Scientist: The target is phosphopantothenoylcysteine decarboxylase from the Pentapetalae group of plants: MASAETAGTERGLLPTNGAPRKPRILLAASGSVAAIKFANLCHCFSEWAEVKAVATKASLHFIDRASLPRDVVLYTDEDEWSSWSKIGDSVLHIELRRWADIMIIAPLSANTLGKIAGGLCDNLLTCIVRAWDYTKPLFVAPAMNTFMWNNPFTERHLMTVDELGISLIPPVSKRLACGDYGNGAMAEPSHIYSTVRLFYESRVQAGSSNF

The starting nanobody, numbered sequentially, is: QVQLQESGGGLVAAGGSLRLSCAASGNVSSIRRMGWYRQAPGKERELVASINKGGVTRYADSVKGRFTISRDNAKNTVYLAMASLKPEDTAVYYCAAAVSILKAVVDFFPESYDYWGQGTQVTVSS

A model of the two together, with the target as the first chain:
Amino acid sequence: MASAETAGTERGLLPTNGAPRKPRILLAASGSVAAIKFANLCHCFSEWAEVKAVATKASLHFIDRASLPRDVVLYTDEDEWSSWSKIGDSVLHIELRRWADIMIIAPLSANTLGKIAGGLCDNLLTCIVRAWDYTKPLFVAPAMNTFMWNNPFTERHLMTVDELGISLIPPVSKRLACGDYGNGAMAEPSHIYSTVRLFYESRVQAGSSNF
Amino acid sequence: QVQLQESGGGLVAAGGSLRLSCAASGNVSSIRRMGWYRQAPGKERELVASINKGGVTRYADSVKGRFTISRDNAKNTVYLAMASLKPEDTAVYYCAAAVSILKAVVDFFPESYDYWGQGTQVTVSS
């Protein structure tokens, strides 16, 4: 992004040094068929924010990379290895956690939920979370089939991540092609976008500084 | 199955301090988050502060640095210490508890809370 500032931000007592910069949103996808909606999420947030993306190997199966916004960089596990060549070079997962104001994992697969709840960090996404600064918001939108959603581990893991301060955007019930209801479908991209934006704007409207 | 009882409200001069208490009873082990909301006349109910089971706190920006939420797990009680009070802090203050993990997504939405107290009035005179 060429500019970090947004025009038209309204505050009561604004800092004397100008308008706040655009929020920096780190969007991440893990291995769920809901990742077919990931490009739509990137487009939604790019209208409002500076966006960088992360994808697990499994999620790449579902992401149409050609449909991503032109200004959104998608990072993968191979990028972490290729970005480091000697002692003193930047570590990608540390750079991304420093850059981000907000992280959003959508879709959050059952597997990645379990890794996060257990403190595992075996890929770029989970390393970012393992190093996350919890003074910054971290949202997750779970996406998994009904049987995984109803598994007792799912509730246990959701409770664990809630205690860490991770904010859950709950899945929805959807009518499936077979006519039954599925309970683990990812929240719609527009709902994820509006939820995160309302949260961010509510905190900013009270006069806090983004310096 | 959870009952919440607020106390500690009252009249205080601007610049003064108050401490609100919220005692929880019933199925208290099921509580995932507790929070304080306030509502001034003619306004929507708004989040003041929340604390979850892990001790993670969140504050509305309008009260950050002046108010402190804390929890005494032995007494199943949550406190709101309010300092440097302003006339704008005048409102009915409500204690709220979230039990369902699926409702406790965003602290700023009152729909995230399953149980509410009856409220305690805080009035800050200029």

Colleague: All structures and binding changes here come from computed predictions, not measurements.

Scientist: Should I expect Leu102Phe with Val105Ser, both in CDR3, to boost binding?

Colleague: Yes, a boost is likely. Leu102 meets only the target's Trp149, while the larger Phe also reaches Glu155 and Leu158. Ser105 trades valine's nonpolar contacts for hydrogen bonds along the target's strand at Ser167 and Leu168. The pose shifts, and either mutation could be responsible. This variant becomes the template, the design that further mutations build on.

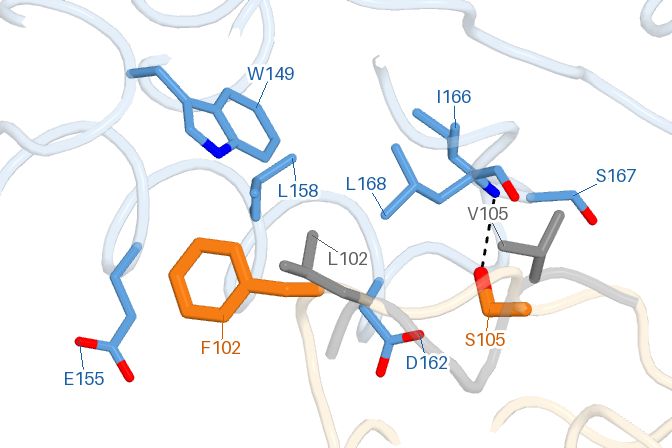
Leu102Phe and Val105Ser near target Trp149, Leu158, Ser167 and Leu168, with old side chains gray, new ones orange and target residues blue. Each close-up shows one of several predicted models, with close polar atoms joined by dashes; the text follows the consensus of the predictions, so the two can differ.

Scientist: Relative to the template, is the CDR3 variant Ala104Trp with Ser105Gly a tighter or a looser binder?

Colleague: Looser, by prediction. Trp104 extends beyond alanine's partner, target Pro170, to Ile169, Val172 and His191, but Gly105 loses the strand hydrogen bonds. The added surface apparently cannot replace them.

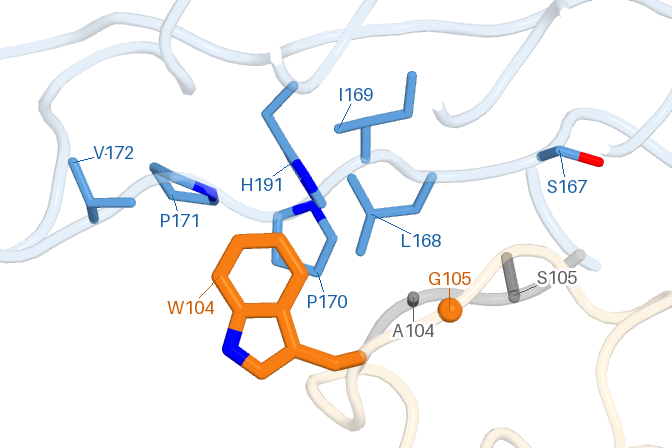
Ala104Trp and Ser105Gly beside target Leu168, Pro170 and His191.

Scientist: Does Asn52Ser in CDR2, with Phe102Trp, give better affinity?

Colleague: No, much poorer predicted affinity. The shorter Ser52 keeps a hydrogen bond to the target's Glu163 backbone but loses the one to Asp162. Trp102 touches the same residues as Phe. Its bulk may fit badly, though the contacts hardly explain so large a drop.

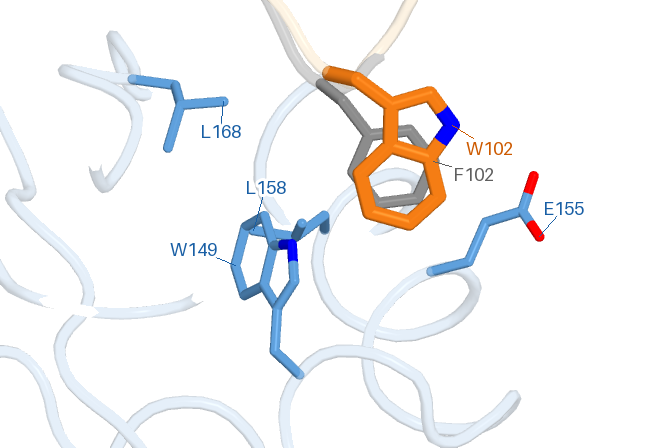
Phe102Trp against target Trp149, Glu155 and Leu158.

Scientist: Is Arg58Tyr in CDR2, with Phe108Tyr in CDR3, an upgrade?

Colleague: No, a predicted downgrade. Arg58 hydrogen-bonds to the target backbone at Tyr134 and Gly165, whereas tyrosine just rests against Arg203. Tyr108 keeps target Phe199 but loses Arg203. Arginine's long reach to backbone oxygens may be what is missed.

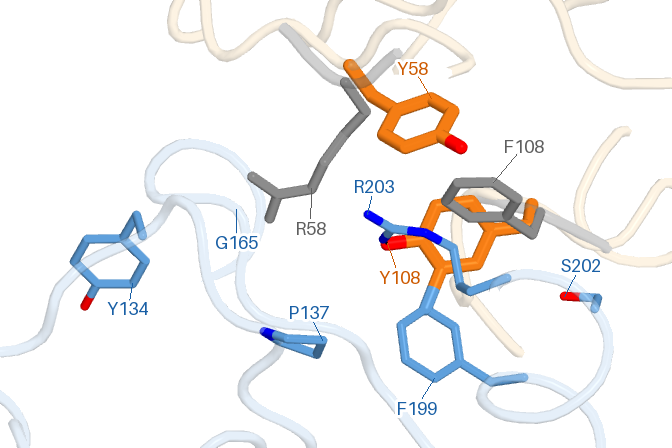
Arg58Tyr and Phe108Tyr near target Tyr134, Gly165, Phe199 and Arg203.

Scientist: Should Arg33Thr in CDR1, with Phe109His in CDR3, boost binding?

Colleague: No, expect a decline. Thr33 cannot form arginine's salt bridge with target Asp162. Phe109 covers the target helix at Thr195, Leu198 and Phe199, while the more polar histidine only grazes Leu198. Either loss could matter.

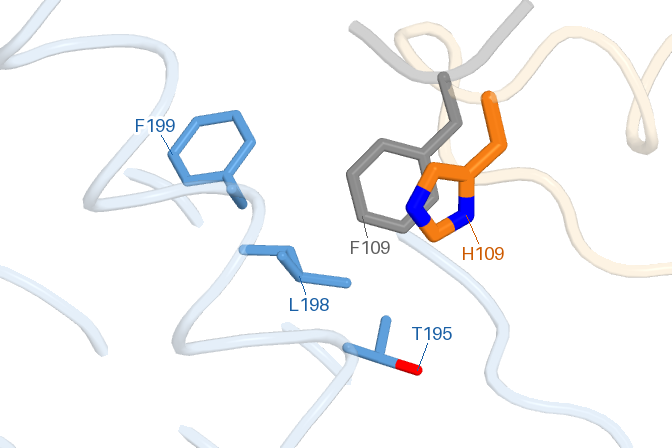
Phe109His beside target Thr195, Leu198 and Phe199.

Scientist: Is the CDR3 variant Ile101Met with Phe102Pro tighter or looser?

Colleague: Looser, the model says. Met101 keeps target Leu158 and Met159 but loses Asp162, and Pro102 gives up Trp149. The nanobody's Ser105 also loses strand hydrogen bonds, perhaps because proline's rigid backbone reshapes the loop.

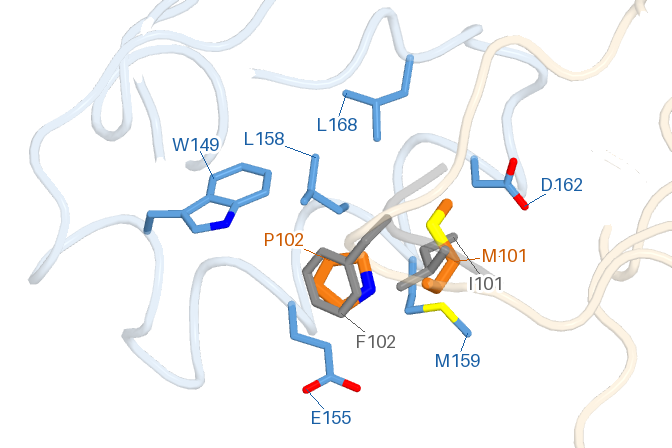
Ile101Met and Phe102Pro near target Trp149, Leu158 and Met159.

Scientist: Does Asn52Arg, with Ser100Asn in CDR3, improve affinity?

Colleague: Yes, better predicted affinity. Asn52 hydrogen-bonds to the target backbone at Asp162 and Glu163. Arg52 bonds to it at Asp162 and Ile166, and its positive charge adds a salt bridge with Asp162. Position 100 has no lasting contact either way, so arginine is the likelier cause, though it isn't isolated. Both mutations enter the template.

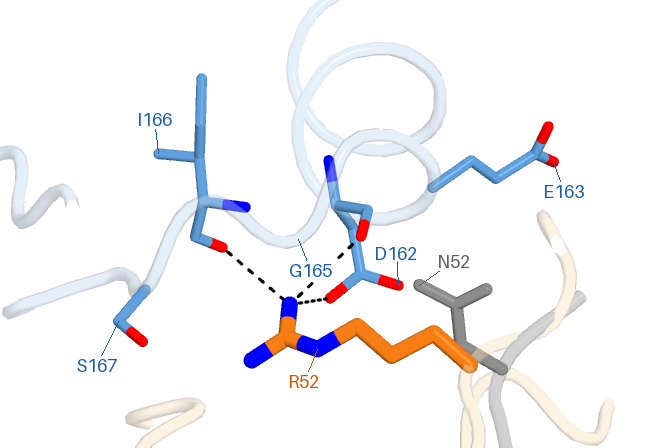
Asn52Arg among target Asp162, Glu163, Gly165 and Ile166.

Scientist: Is Arg52Asn with Phe109Tyr an upgrade?

Colleague: No, a downgrade in the predictions. Asn52 keeps only the bond to the target's Asp162 backbone, although the nanobody's Arg33 picks up a salt bridge with Asp162 as the pose shifts. Tyr109 retains target Leu198 but loses Thr195 and Phe199, so its hydroxyl may contribute to the decline.

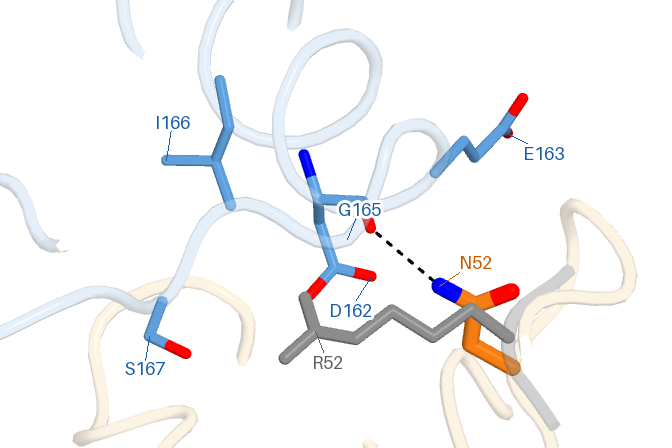
Arg52Asn near target Asp162, Gly165 and Ile166.

Scientist: Should I expect Phe102Lys with Phe108Leu to boost binding?

Colleague: Yes, a gain is likely. Lys102 gives up target Glu155 and Leu158, but still lies against Trp149 and now hydrogen-bonds to its backbone. The smaller Leu108 keeps Phe199 and Ser202 while releasing Arg203. The pose shifts, bringing the nanobody's Leu47 and Arg58 against target Val204 and pairing its Thr57 backbone with Gly207. That new grip may explain the gain, and this becomes the template.

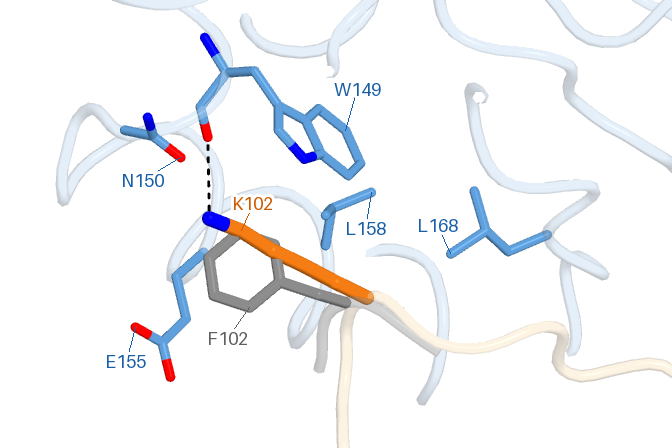
Phe102Lys beside target Trp149, Glu155 and Leu158.

Scientist: Is the CDR2 variant Gly55Gln with Arg58Gln tighter or looser?

Colleague: Predicted to be looser. Gly55 only brushes the target's tail, and Gln55 finds no partner. Gln58 loses arginine's hydrogen bond to target Gly165 and its contact with Val204. The pose moves, and the nanobody's backbone bonds to Gln205 and Gly207 disappear, suggesting that Arg58 helps hold this loop.

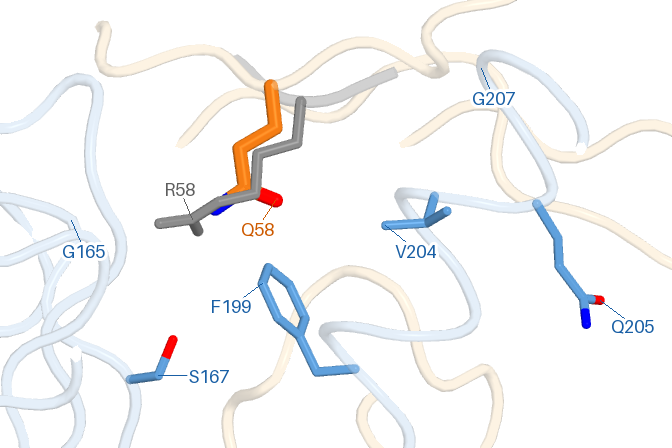
Arg58Gln near target Gly165, Val204, Gln205 and Gly207.

Scientist: Does Arg32Asn in CDR1, with Ala104Ser, give better affinity?

Colleague: No, about equal computed affinity, so the template stays. Both residues at 32 merely skim the target around Asp162, and Ser104 sits against Pro170 as alanine does. The nanobody's Ser105 loses its bond to target Ser167, so that bond alone may not be decisive.

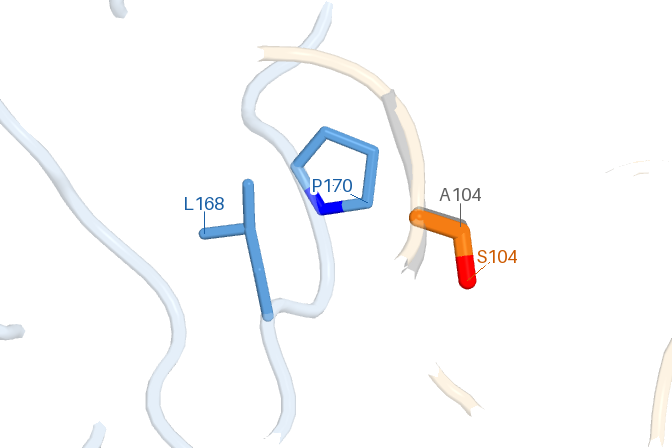
Ala104Ser next to target Leu168 and Pro170.

Scientist: Is Arg52Ala with Tyr59Leu, both in CDR2, an upgrade?

Colleague: No, a large predicted downgrade. Alanine has neither the reach nor the charge for arginine's bonds to target Asp162 and Ile166. Leu59 loses tyrosine's contact with Gly207 and its backbone pairing with Gln205, and the nanobody's Lys64 also lets go of that loop. Two anchors seem to fail together.

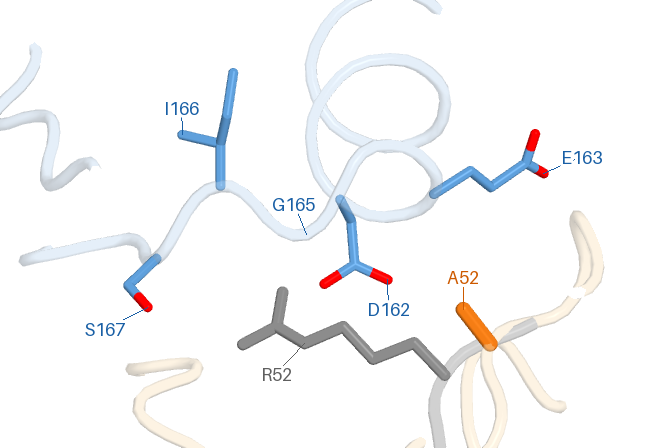
Arg52Ala facing target Asp162, Gly165 and Ile166.

Scientist: Should Ser105Gly with Leu108Arg boost binding?

Colleague: No, a decline is expected. Gly105 keeps the main-chain bonds to the target strand but lacks serine's extra bond to Leu168. Arg108 still meets target Phe199, yet puts a positive charge beside Arg203, where repulsion is plausible. The pose shifts, and contacts with target Val204 and Gly207 are lost.

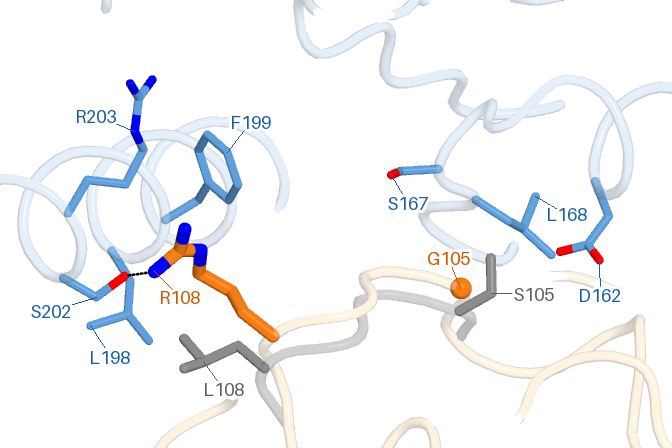
Ser105Gly and Leu108Arg near target Leu168, Phe199 and Arg203.

Scientist: Is Lys53Gln in CDR2, with Leu108Ile, tighter or looser?

Colleague: Neither; predicted affinity roughly matches the template, which stays. Gln53 touches target Glu163 as lysine does, with no salt bridge to lose. Ile108 keeps Phe199 and Ser202 and adds Leu198, so either branched hydrophobic residue seems to suit this helix.

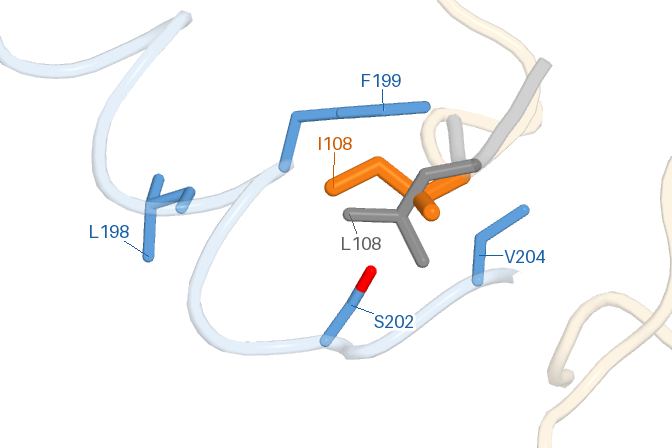
Leu108Ile against target Leu198, Phe199 and Ser202.

Scientist: Does Arg32Gly, with Val106Leu in CDR3, improve affinity?

Colleague: No, poorer modelled affinity. Gly32 gives up only a glancing contact with target Asp162. Leu106 adds Thr195 to valine's partners, Phe139 and Phe199, but the nanobody's Ala104 leaves Pro170 and Ser105 loses its bond to Ser167. The longer side chain may nudge the loop, or glycine may loosen CDR1.

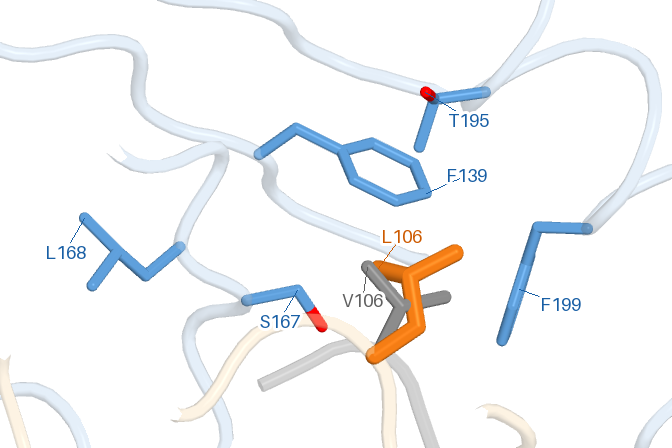
Val106Leu among target Phe139, Thr195 and Phe199.

Scientist: Is Gly54Tyr in CDR2, with Ser105Ala, an upgrade?

Colleague: No, the model shows a severe downgrade. Tyr54 makes fuller contact with target Glu163, but Ala105 loses all of serine's strand hydrogen bonds and instead touches Pro170. The nanobody's Arg52 also loses its bond to target Ile166. Both the missing hydroxyl and new bulk in CDR2 could be to blame.

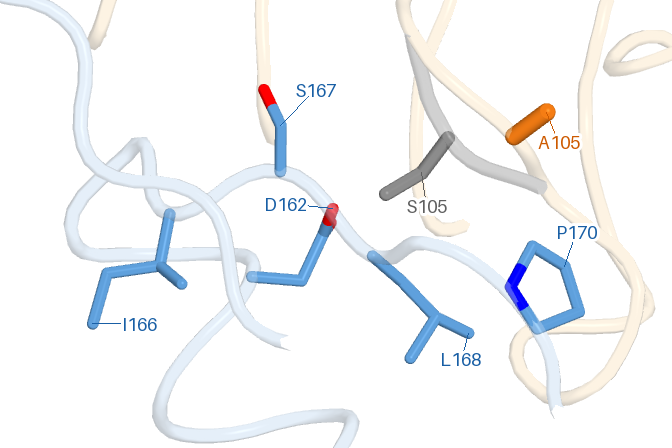
Ser105Ala near target Ser167, Leu168 and Pro170.

Scientist: Should I expect Gly54Arg with Tyr59Leu to boost binding?

Colleague: No, expect a drop, even though Arg54 gains a salt bridge with target Glu163. Leu59 keeps the backbone pairing with Gln205 but loses tyrosine's contact with Gly207. The nanobody's Val56 leaves target Gly165, as it does with Tyr54, and Lys64 loses its bond to Ala206. The new charge pair apparently cannot compensate.

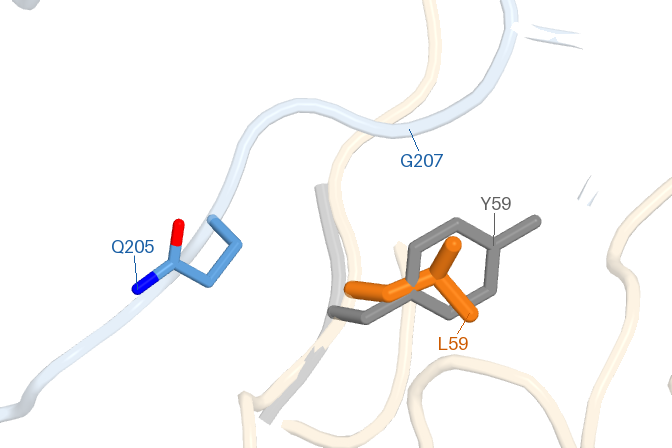
Tyr59Leu beside target Gln205 and Gly207.

Scientist: Is Arg32Tyr, with Thr57Ala in CDR2, tighter or looser?

Colleague: Looser, as computed. Tyr32 lies against target Met159 and Asp162, which is more contact than arginine makes, and Ala57 keeps the backbone bond to Gly207. The losses appear in CDR3, where Ser105 sheds bonds to the target strand. The local contacts don't explain why.

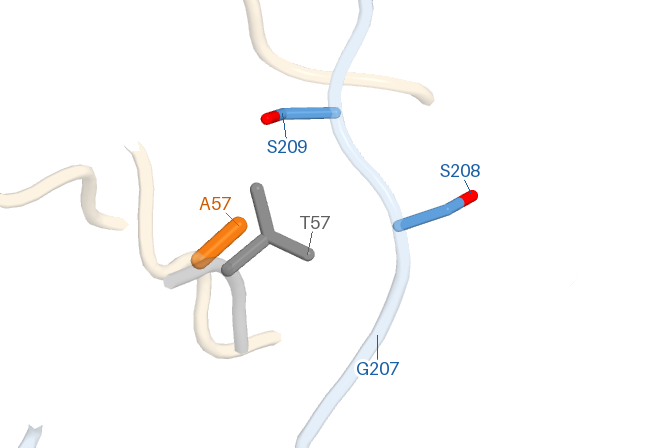
Thr57Ala near target Gly207, Ser208 and Ser209.

Scientist: Which design is best overall?

Colleague: The template carrying Asn52Arg, Ser100Asn, Leu102Lys, Val105Ser and Phe108Leu. It is predicted to bind far better than the start, with a confidently modelled interface: QVQLQESGGGLVAAGGSLRLSCAASGNVSSIRRMGWYRQAPGKERELVASIRKGGVTRYADSVKGRFTISRDNAKNTVYLAMASLKPEDTAVYYCAAAVNIKKASVDLFPESYDYWGQGTQVTVSS

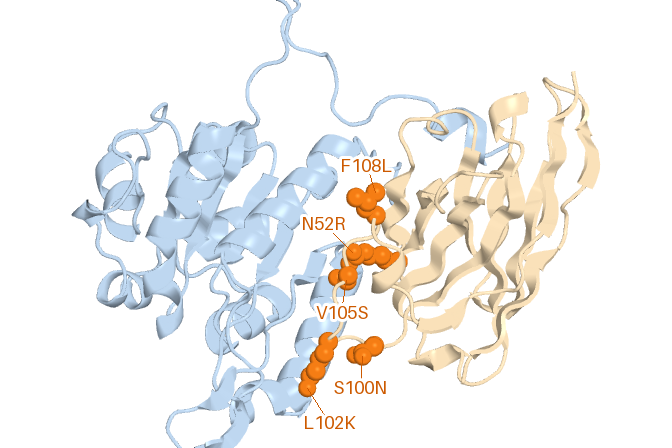
The final complex, with the target pale blue, the nanobody pale orange and side chains that differ from the start as orange spheres.

Scientist: What does this target want from a binder?

Colleague: The mutations come in pairs, so each preference is an inference. The predictions favor a long, positive Arg52 at the target's Asp162, and a small, hydroxyl-bearing Ser105 along its Ser167 and Leu168 strand. They favor hydrophobic side chains at nanobody positions 101, 106, 108 and 109: Ile101 against target Leu158 and Met159, Val106 against Phe139 and Phe199, Leu or Ile at 108 against Phe199, and Phe109 against Leu198. Lys102 suits the target's Trp149, offering both a nonpolar stem and a hydrogen bond. The nanobody's Thr57, Arg58 and Tyr59 hold the target loop from Val204 to Gly207.

The predictions argue against shortening 52, replacing Arg58 or Tyr59, removing the hydroxyl at 105, bulk at 54 or 104, Trp or Pro at 102, more polar rings at 109, and a positive charge at 108 beside the target's Arg203. Extra contact at one position seldom appears to pay when the existing hydrogen bonds come undone.